The binder covered a patch of a bacterial thioredoxin-dependent peroxiredoxin where loops, strands and the start of a helix present basic side chains alongside exposed leucine and tyrosine.

Target: MGKKLKPVELGRKVSDFTLEGSGGGTVSLSDYIGKKVIIFFYPKDMTTACTQEACDFRDATEKLSAHNTVIIGISTDDVARHERFIAKYDLPYVLLADPNNQVCEQFGVWQLKKLYGREYMGIVRSTFLINEKGVLIEEWRNIRVKGHVDTVLAAIEAAAKPKSKK

Starting minibinder, 87 residues: SRRRRRHLRIARILRRMLARRIGLKEISRLLIQILAERPEDTTDEEEAHQLENDTTDLEIRAEPPSTPEYDNELAVVLKNMIDDIEQ

This is the structural model for those sequences.
Amino acid sequence: MGKKLKPVELGRKVSDFTLEGSGGGTVSLSDYIGKKVIIFFYPKDMTTACTQEACDFRDATEKLSAHNTVIIGISTDDVARHERFIAKYDLPYVLLADPNNQVCEQFGVWQLKKLYGREYMGIVRSTFLINEKGVLIEEWRNIRVKGHVDTVLAAIEAAAKPKSKK
Amino acid sequence: SRRRRRHLRIARILRRMLARRIGLKEISRLLIQILAERPEDTTDEEEAHQLENDTTDLEIRAEPPSTPEYDNELAVVLKNMIDDIEQ
């Protein structure tokens, strides 16, 4: 398996990846064929905005599940930290560990960031919707947490409805 | 004003970080940069979004507390600076 994964592209099938996850073992994107997948990338477990984002997705989990949709969170934190984050905030979905930023790079969310004259690489908060066939059908990059999960939920509800006009 | 609302949002976030004594060096650097920089043309939503990103990054880069004595002295200085912003 090569370390470099093909970058994602809207409307194209996402190259498979495998990461260690909460609950033990590994998770591959291909495990979810037949379901819609929301992947949200966030900078760091237990930070204020990331916690609000994770809780917003938690509160939407039942509605998303009713639309055959699962949620996956990805950060560069290790599994042990993910387990603590899950336990503290009762998160009902898997968190995947990308400590080498390989999958973050595949999704184009590992970027140069600046904070008052300092530069470093980090995750740009982003969310992706992958359909039942593994195709990327929506992306939201550089998002603000306020209102974001409602926007994602609305897109899932629209995509799941059998309205075929256009 | 927009600048006043921005300063109050920043002060609330920094006060929470200060109360936990996490990232004291980062808090001081942010305060210095905010106080030295002139506001720029941005919408309130753009400022709130950038502040969200900046404070997340500050939390990531925070260092664990050092000795209690040194941290207490720095924390008093920072508290006074934050209080001045809120006036």
């Amino acid at each position: 398996m090569g370390k470099k994964l093909k970058p994602v592209e809207l409307g194209r099938k996402v190259s498979d990846f495998t990461l260690e996850g909460s609950g033990g073992g590994t998770v591959s994107l291909s495990d979810y064929i037949g379901k819609k997948v929301i992947i949200f990338f966030y900078p760091k477990d237990m930070t204020t905005a990331c916690t609000q984002e994770a809780c917003d997705f938690r509160d939407a989990t039942e509605k998303l599940s009713a639309h055959n949709t699962v949620i996956i969170g990805i950060s560069t934190d290790d599994v042990a930290r993910h387990e603590r984050f899950i336990a503290k905030y009762d998160l009902p979905y898997v968190l995947l560990a990308d400590p080498n930023n390989q999958v973050c790079e595949q999704f184009g969310v590992w970027q140069l960031k600046k904070l008052y004259g300092r530069e470093y690489m980090g995750i740009v908060r982003s969310t992706f919707l992958i359909n039942e066939k593994g195709v990327l059908i929506e992306e939201w990059r550089n998002i603000r947490v306020k209102g974001h999960v409602d926007t994602v939920l609305a897109a899932i509800e629209a995509a799941a409805k059998p309205k075929s006009k256009k | 004003s927009r600048r006043r609302r921005r300063h109050l949002r920043i002060a609330r976030i920094l006060r929470r970080m200060l109360a936990r004594r996490i990232g004291l060096k980062e808090i001081s650097r942010l305060l210095i940069q905010i106080l030295a920089e002139r506001p720029e043309d941005t919408t309130d939503e753009e400022e709130a979004h950038q502040l969200e990103n900046d404070t997340t990054d500050l939390e990531i880069r925070a260092e664990p507390p050092s000795t209690p004595e040194y941290d207490n002295e720095l924390a008093v200085v920072l508290k006074n600076m934050i209080d001045d912003i809120e006036q």

All structures and binding effects here were computed, and none was tested experimentally.

## Round 1: positions 35, 58 and 61

The variant combining leucine 35 to phenylalanine, leucine 58 to alanine and arginine 61 to phenylalanine behaved as an improved binder in the prediction. Arg61 had rested on target Tyr120, near the similarly charged Arg118. Phe61 instead lay against target Leu115 and Arg118, plausibly replacing repulsion with packing. Ala58 kept little of the old contact with Leu115, and Phe35 grazed target Tyr116. Binder Asn80 and Met81 replaced Leu30 and Gln33 against that tyrosine, while Glu63 paired with target Arg81. No single substitution could be credited, and all three entered the parent sequence.

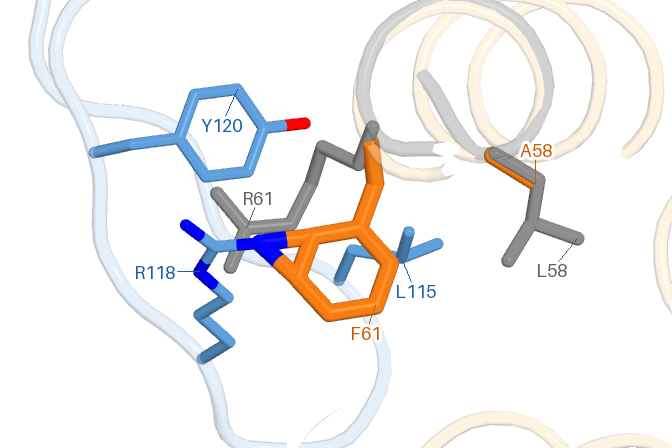
Arginine 61 to phenylalanine and leucine 58 to alanine (old gray, new orange), with target Leu115, Arg118 and Tyr120 (blue). Dashes in these pictures mark polar contacts in a single prediction; some don't hold up in repeat predictions, and the text doesn't count them.

## Round 2: position 38

Once arginine 38 to serine was introduced, predicted affinity was far lower. Arg38, in helix 2, had sat near target Arg144, so removing its charge might have relieved repulsion. Yet the variant could not be placed reliably, which the contacts did not explain.

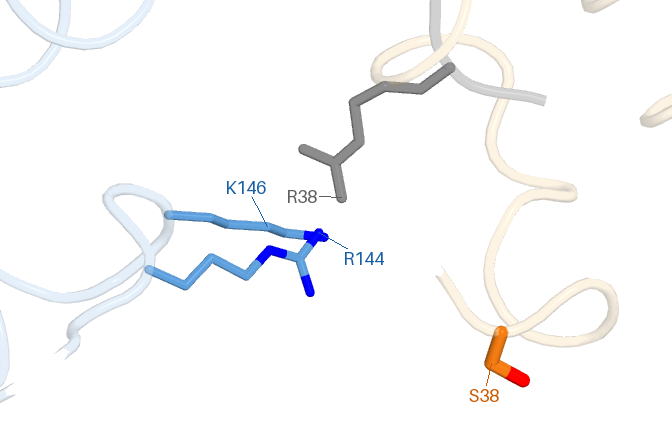
Arginine 38 to serine, overlaid on the parent pose near target Arg144 and Lys146.

## Round 3: position 58

For modeled binding, alanine 58 to asparagine was strongly detrimental. This helix 3 alanine had only brushed target Leu115, and no dependable binding mode emerged with asparagine. A larger polar group may have been hard to accommodate there.

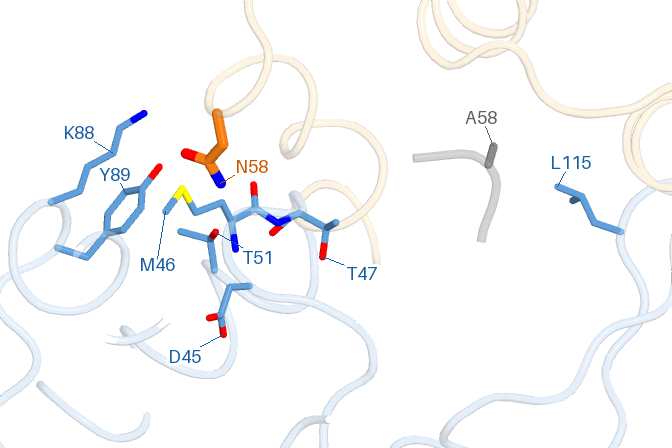
Alanine 58 to asparagine, overlaid on the parent pose near target Thr47 and Leu115.

## Round 4: positions 57, 59 and 61

Together, aspartate 57 to glutamine, glutamate 59 to valine and phenylalanine 61 to glutamine had a very unfavorable computed effect. Asp57 had formed a salt bridge with target Lys113 and a hydrogen bond with Tyr120, Glu59 had hydrogen-bonded to target Thr48, and Phe61 had covered Leu115. The variant's placement was uncertain, and the blame could not be divided.

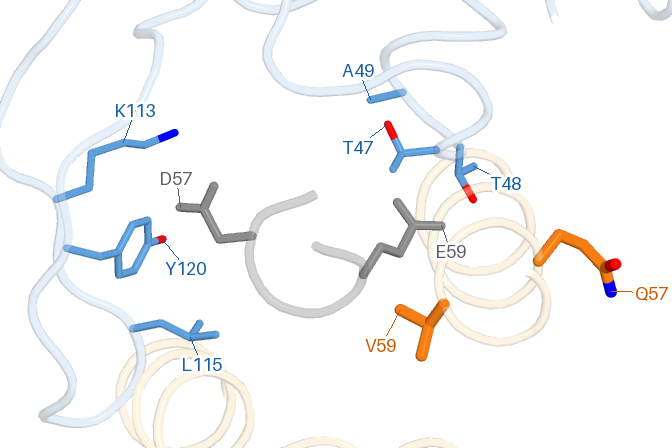
Glutamate 59 to valine and aspartate 57 to glutamine, overlaid on the parent pose near target Thr48, Lys113 and Tyr120.

## Round 5: position 64

Proline 64 to glutamate was predicted to make the design bind far better. The loop proline had lacked a stable partner, whereas glutamate formed a salt bridge with target Arg118. Binder Glu73 joined it on that arginine, and Asp84 gained a hydrogen bond to target Tyr116. Charge complementarity probably helped, perhaps along with a freer loop. The substitution was kept.

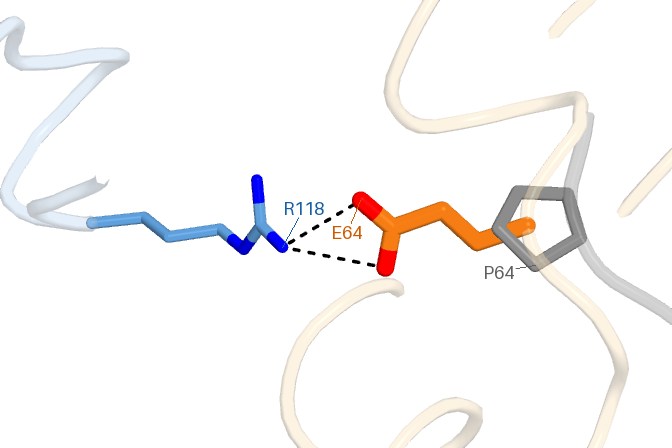
Proline 64 to glutamate, with target Arg118.

## Round 6: position 54

The aspartate 54 to asparagine variant behaved as a severely compromised binder in the model. Asp54, in helix 3, had leaned on target Leu115, and its neutral counterpart gave no convincing complex. Packing alone did not explain this; the charge may have mattered on so basic a surface.

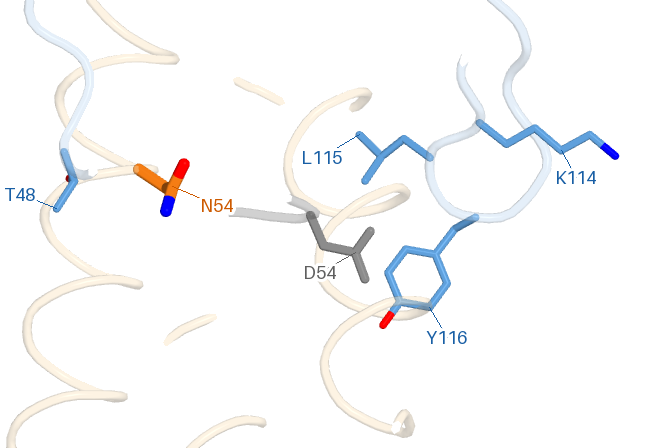
Aspartate 54 to asparagine, overlaid on the parent pose near target Lys114, Leu115 and Tyr116.

## Round 7: position 39

With proline 39 to leucine in place, expected affinity was higher. Both residues merely skimmed target Arg144, but binder Ala48 now touched that arginine, Glu52 formed a salt bridge with it, and Asp54 reached target Tyr116. The benefit therefore looked indirect, possibly an adjustment around helix 2. Leu39 joined the parent sequence.

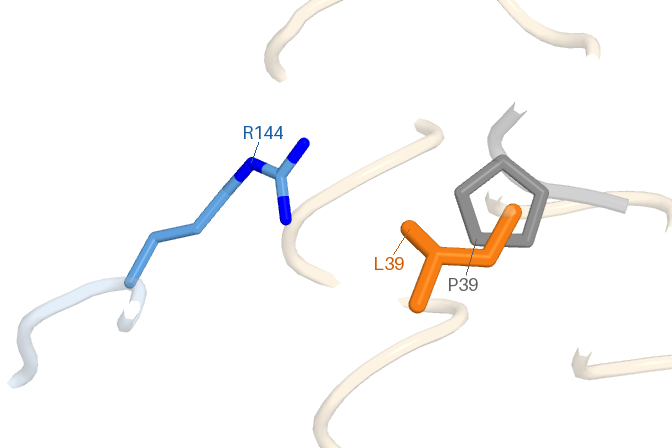
Proline 39 to leucine, with target Arg144.

## Round 8: positions 59, 64 and 77

As far as predicted binding went, combining glutamate 59 to tyrosine, glutamate 64 to tyrosine and valine 77 to phenylalanine was highly detrimental. Tyr59 lost the hydrogen bonds to target Thr48, and Tyr64 lost the bridge to Arg118. In helix 4, Phe77 added target Tyr116 to valine's contacts with Leu115 and Arg118, but binder Asp57 and Phe61 came off Leu115. The losses apparently outweighed any new packing.

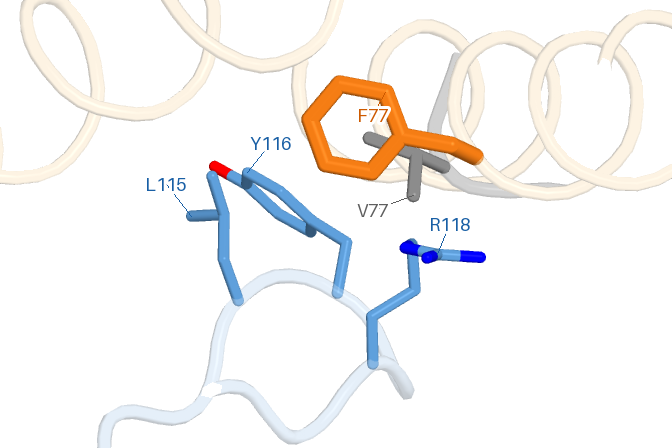
Valine 77 to phenylalanine, with target Leu115, Tyr116 and Arg118.

## Round 9: position 39

The computed effect of leucine 39 to alanine was unfavorable. Alanine made no lasting target contact, and both Ala48's packing and Glu52's salt bridge with target Arg144 disappeared. This suggested that round 7 owed something to leucine's bulk, beyond the removal of proline.

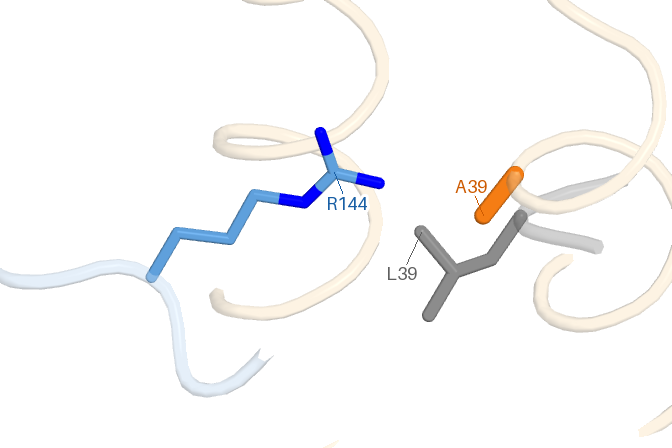
Leucine 39 to alanine, with target Arg144.

## Round 10: position 59

Glutamate 59 to tyrosine alone made the design bind worse in the model. Tyrosine still touched target Thr47 but lost glutamate's hydrogen bonds to the backbone and side chain of Thr48. The drop was smaller than in round 8, so the other substitutions there probably added damage.

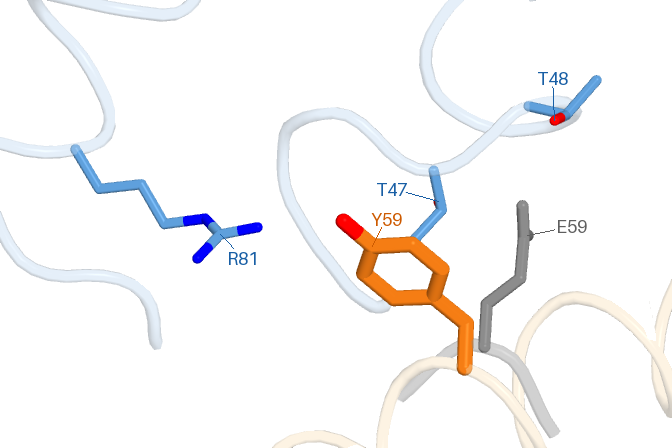
Glutamate 59 to tyrosine, with target Thr47, Thr48 and Arg81.

## Round 11: position 80

The asparagine 80 to serine variant was predicted to behave much like the parent sequence. Serine, in helix 4, stayed against target Tyr116 without asparagine's hydrogen bond to its backbone, and binder Asp54 left that tyrosine. Both lost contacts seemed dispensable, but Asn80 was retained.

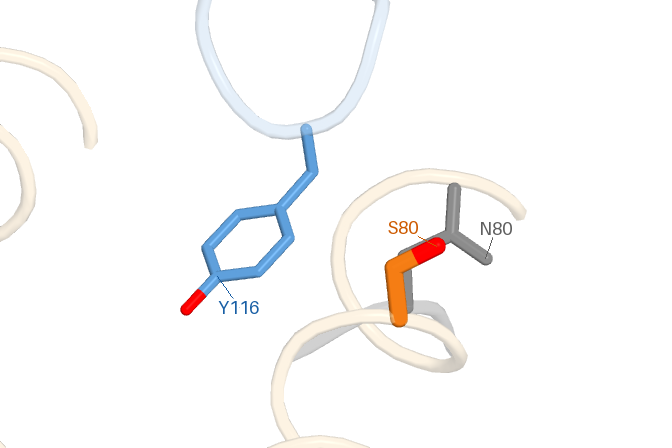
Asparagine 80 to serine, with target Tyr116.

## Round 12: position 52

Once glutamate 52 to alanine was in the sequence, computed affinity was lower. From helix 3, glutamate had touched target Ala49, paired with Arg144 and hydrogen-bonded to the Val145 backbone. Alanine reached none of them, and binder His49 also lost its hold on target Ile143.

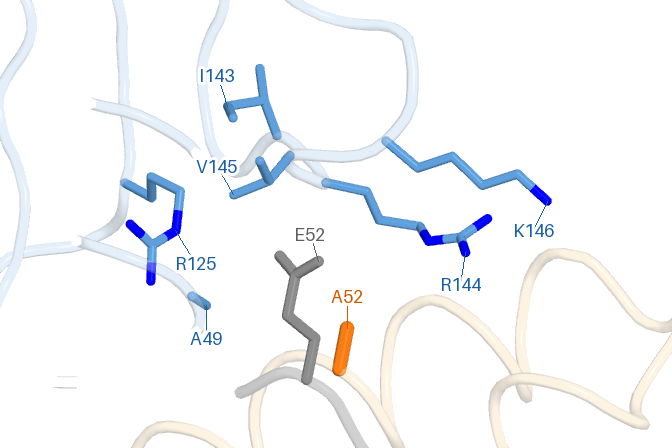
Glutamate 52 to alanine, with target Ala49, Ile143, Arg144 and Val145.

## Round 13: position 73

For predicted binding, glutamate 73 to serine was very detrimental. The salt bridge from helix 4 to target Arg118 dwindled to a faint touch, and binder Glu64 lost its bridge too, suggesting that the two acids worked together. New contacts from binder Leu24, Phe35 and Arg38 did not compensate.

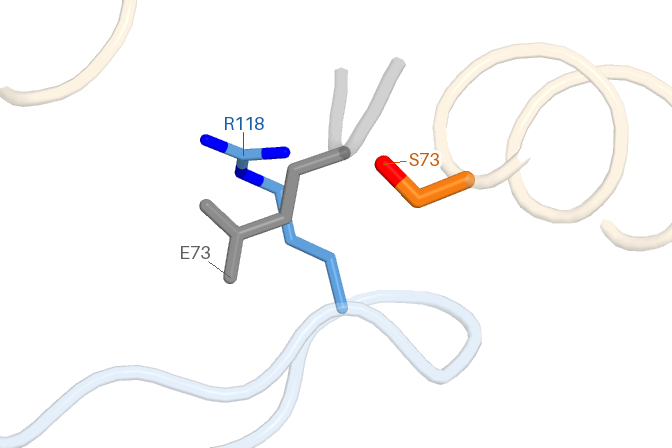
Glutamate 73 to serine near target Arg118, with the parent overlaid on the new pose.

## Round 14: position 59

Glutamate 59 to asparagine had an unfavorable modeled effect. Like tyrosine, asparagine kept contact with target Thr47 and lost the bonds to Thr48. A carboxylate suits the exposed backbone amides at the start of a helix, so both reach and charge may have counted.

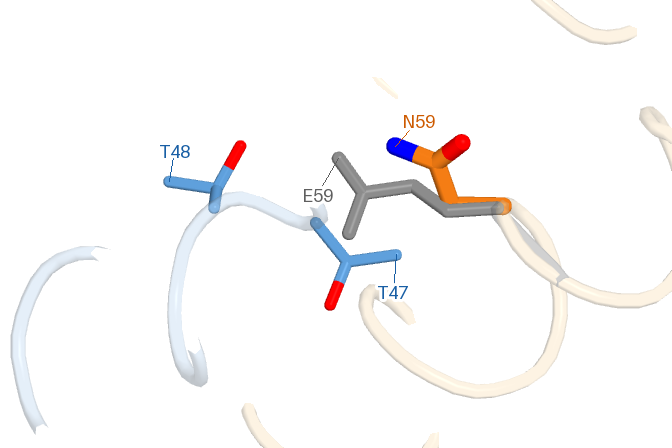
Glutamate 59 to asparagine, with target Thr47 and Thr48.

## Round 15: position 81

Methionine 81 to glutamine made essentially no difference to predicted binding. Both side chains lay against target Tyr116 from helix 4, so similar length seemed sufficient despite the added polarity. Met81 stayed.

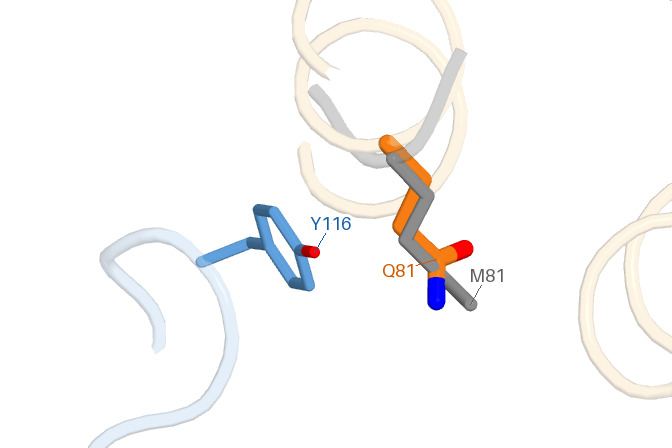
Methionine 81 to glutamine, with target Tyr116.

## Round 16: position 52

The glutamate 52 to glutamine variant was modeled as roughly equivalent to the parent sequence. Glutamine traded the salt bridge with target Arg144 for a hydrogen bond, kept the backbone bond to Val145 and added one to Ile143. Given alanine's result, reach and hydrogen bonding appeared more important here than charge. Glu52 stayed.

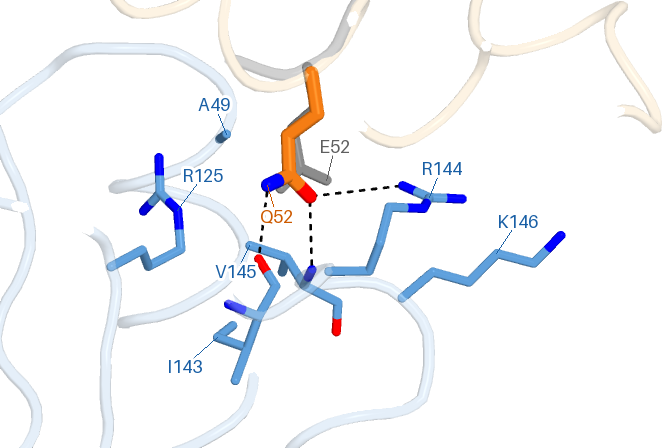
Glutamate 52 to glutamine, with target Ile143, Arg144 and Val145.

## What the predictions favored

The best design came from round 7 and carried Phe35, Leu39, Ala58, Phe61 and Glu64. It was predicted to bind far better than the starting design, with a confidently modeled interface.

Final sequence: SRRRRRHLRIARILRRMLARRIGLKEISRLLIQIFAERLEDTTDEEEAHQLENDTTDAEIFAEEPSTPEYDNELAVVLKNMIDDIEQ

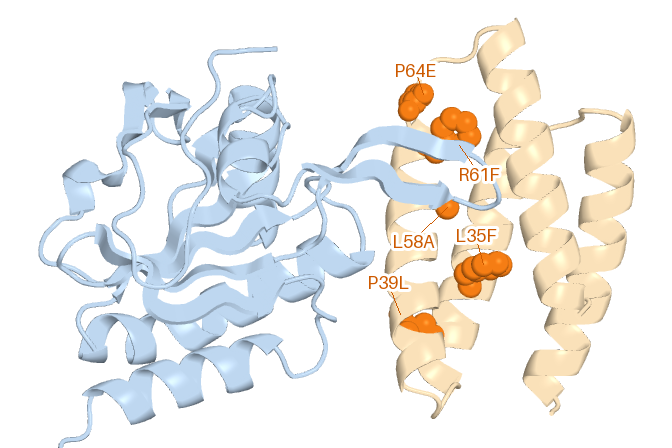
The final complex, with the target pale blue, the binder pale orange and substituted side chains as orange spheres.

The predictions favored an acidic helix 3 as the core of the interface, with Glu59 bonding to target Thr48, aspartate at 54, and a long hydrogen-bonding residue at 52 facing target Arg144 and Val145. His49, Thr56 and Asp57 added polar contacts but were never varied alone. Around target Arg118, the preferred arrangement was two acids, Glu64 and Glu73, with Phe61 and Val77 covering that arginine and nearby Leu115. Leucine was preferred at 39, while positions 80 and 81 tolerated the polar replacements tried against target Tyr116.

The predictions argued against removing the acids at 54, 59 or 73, trimming 39 or 52 to alanine, and placing asparagine at 58 or serine at 38.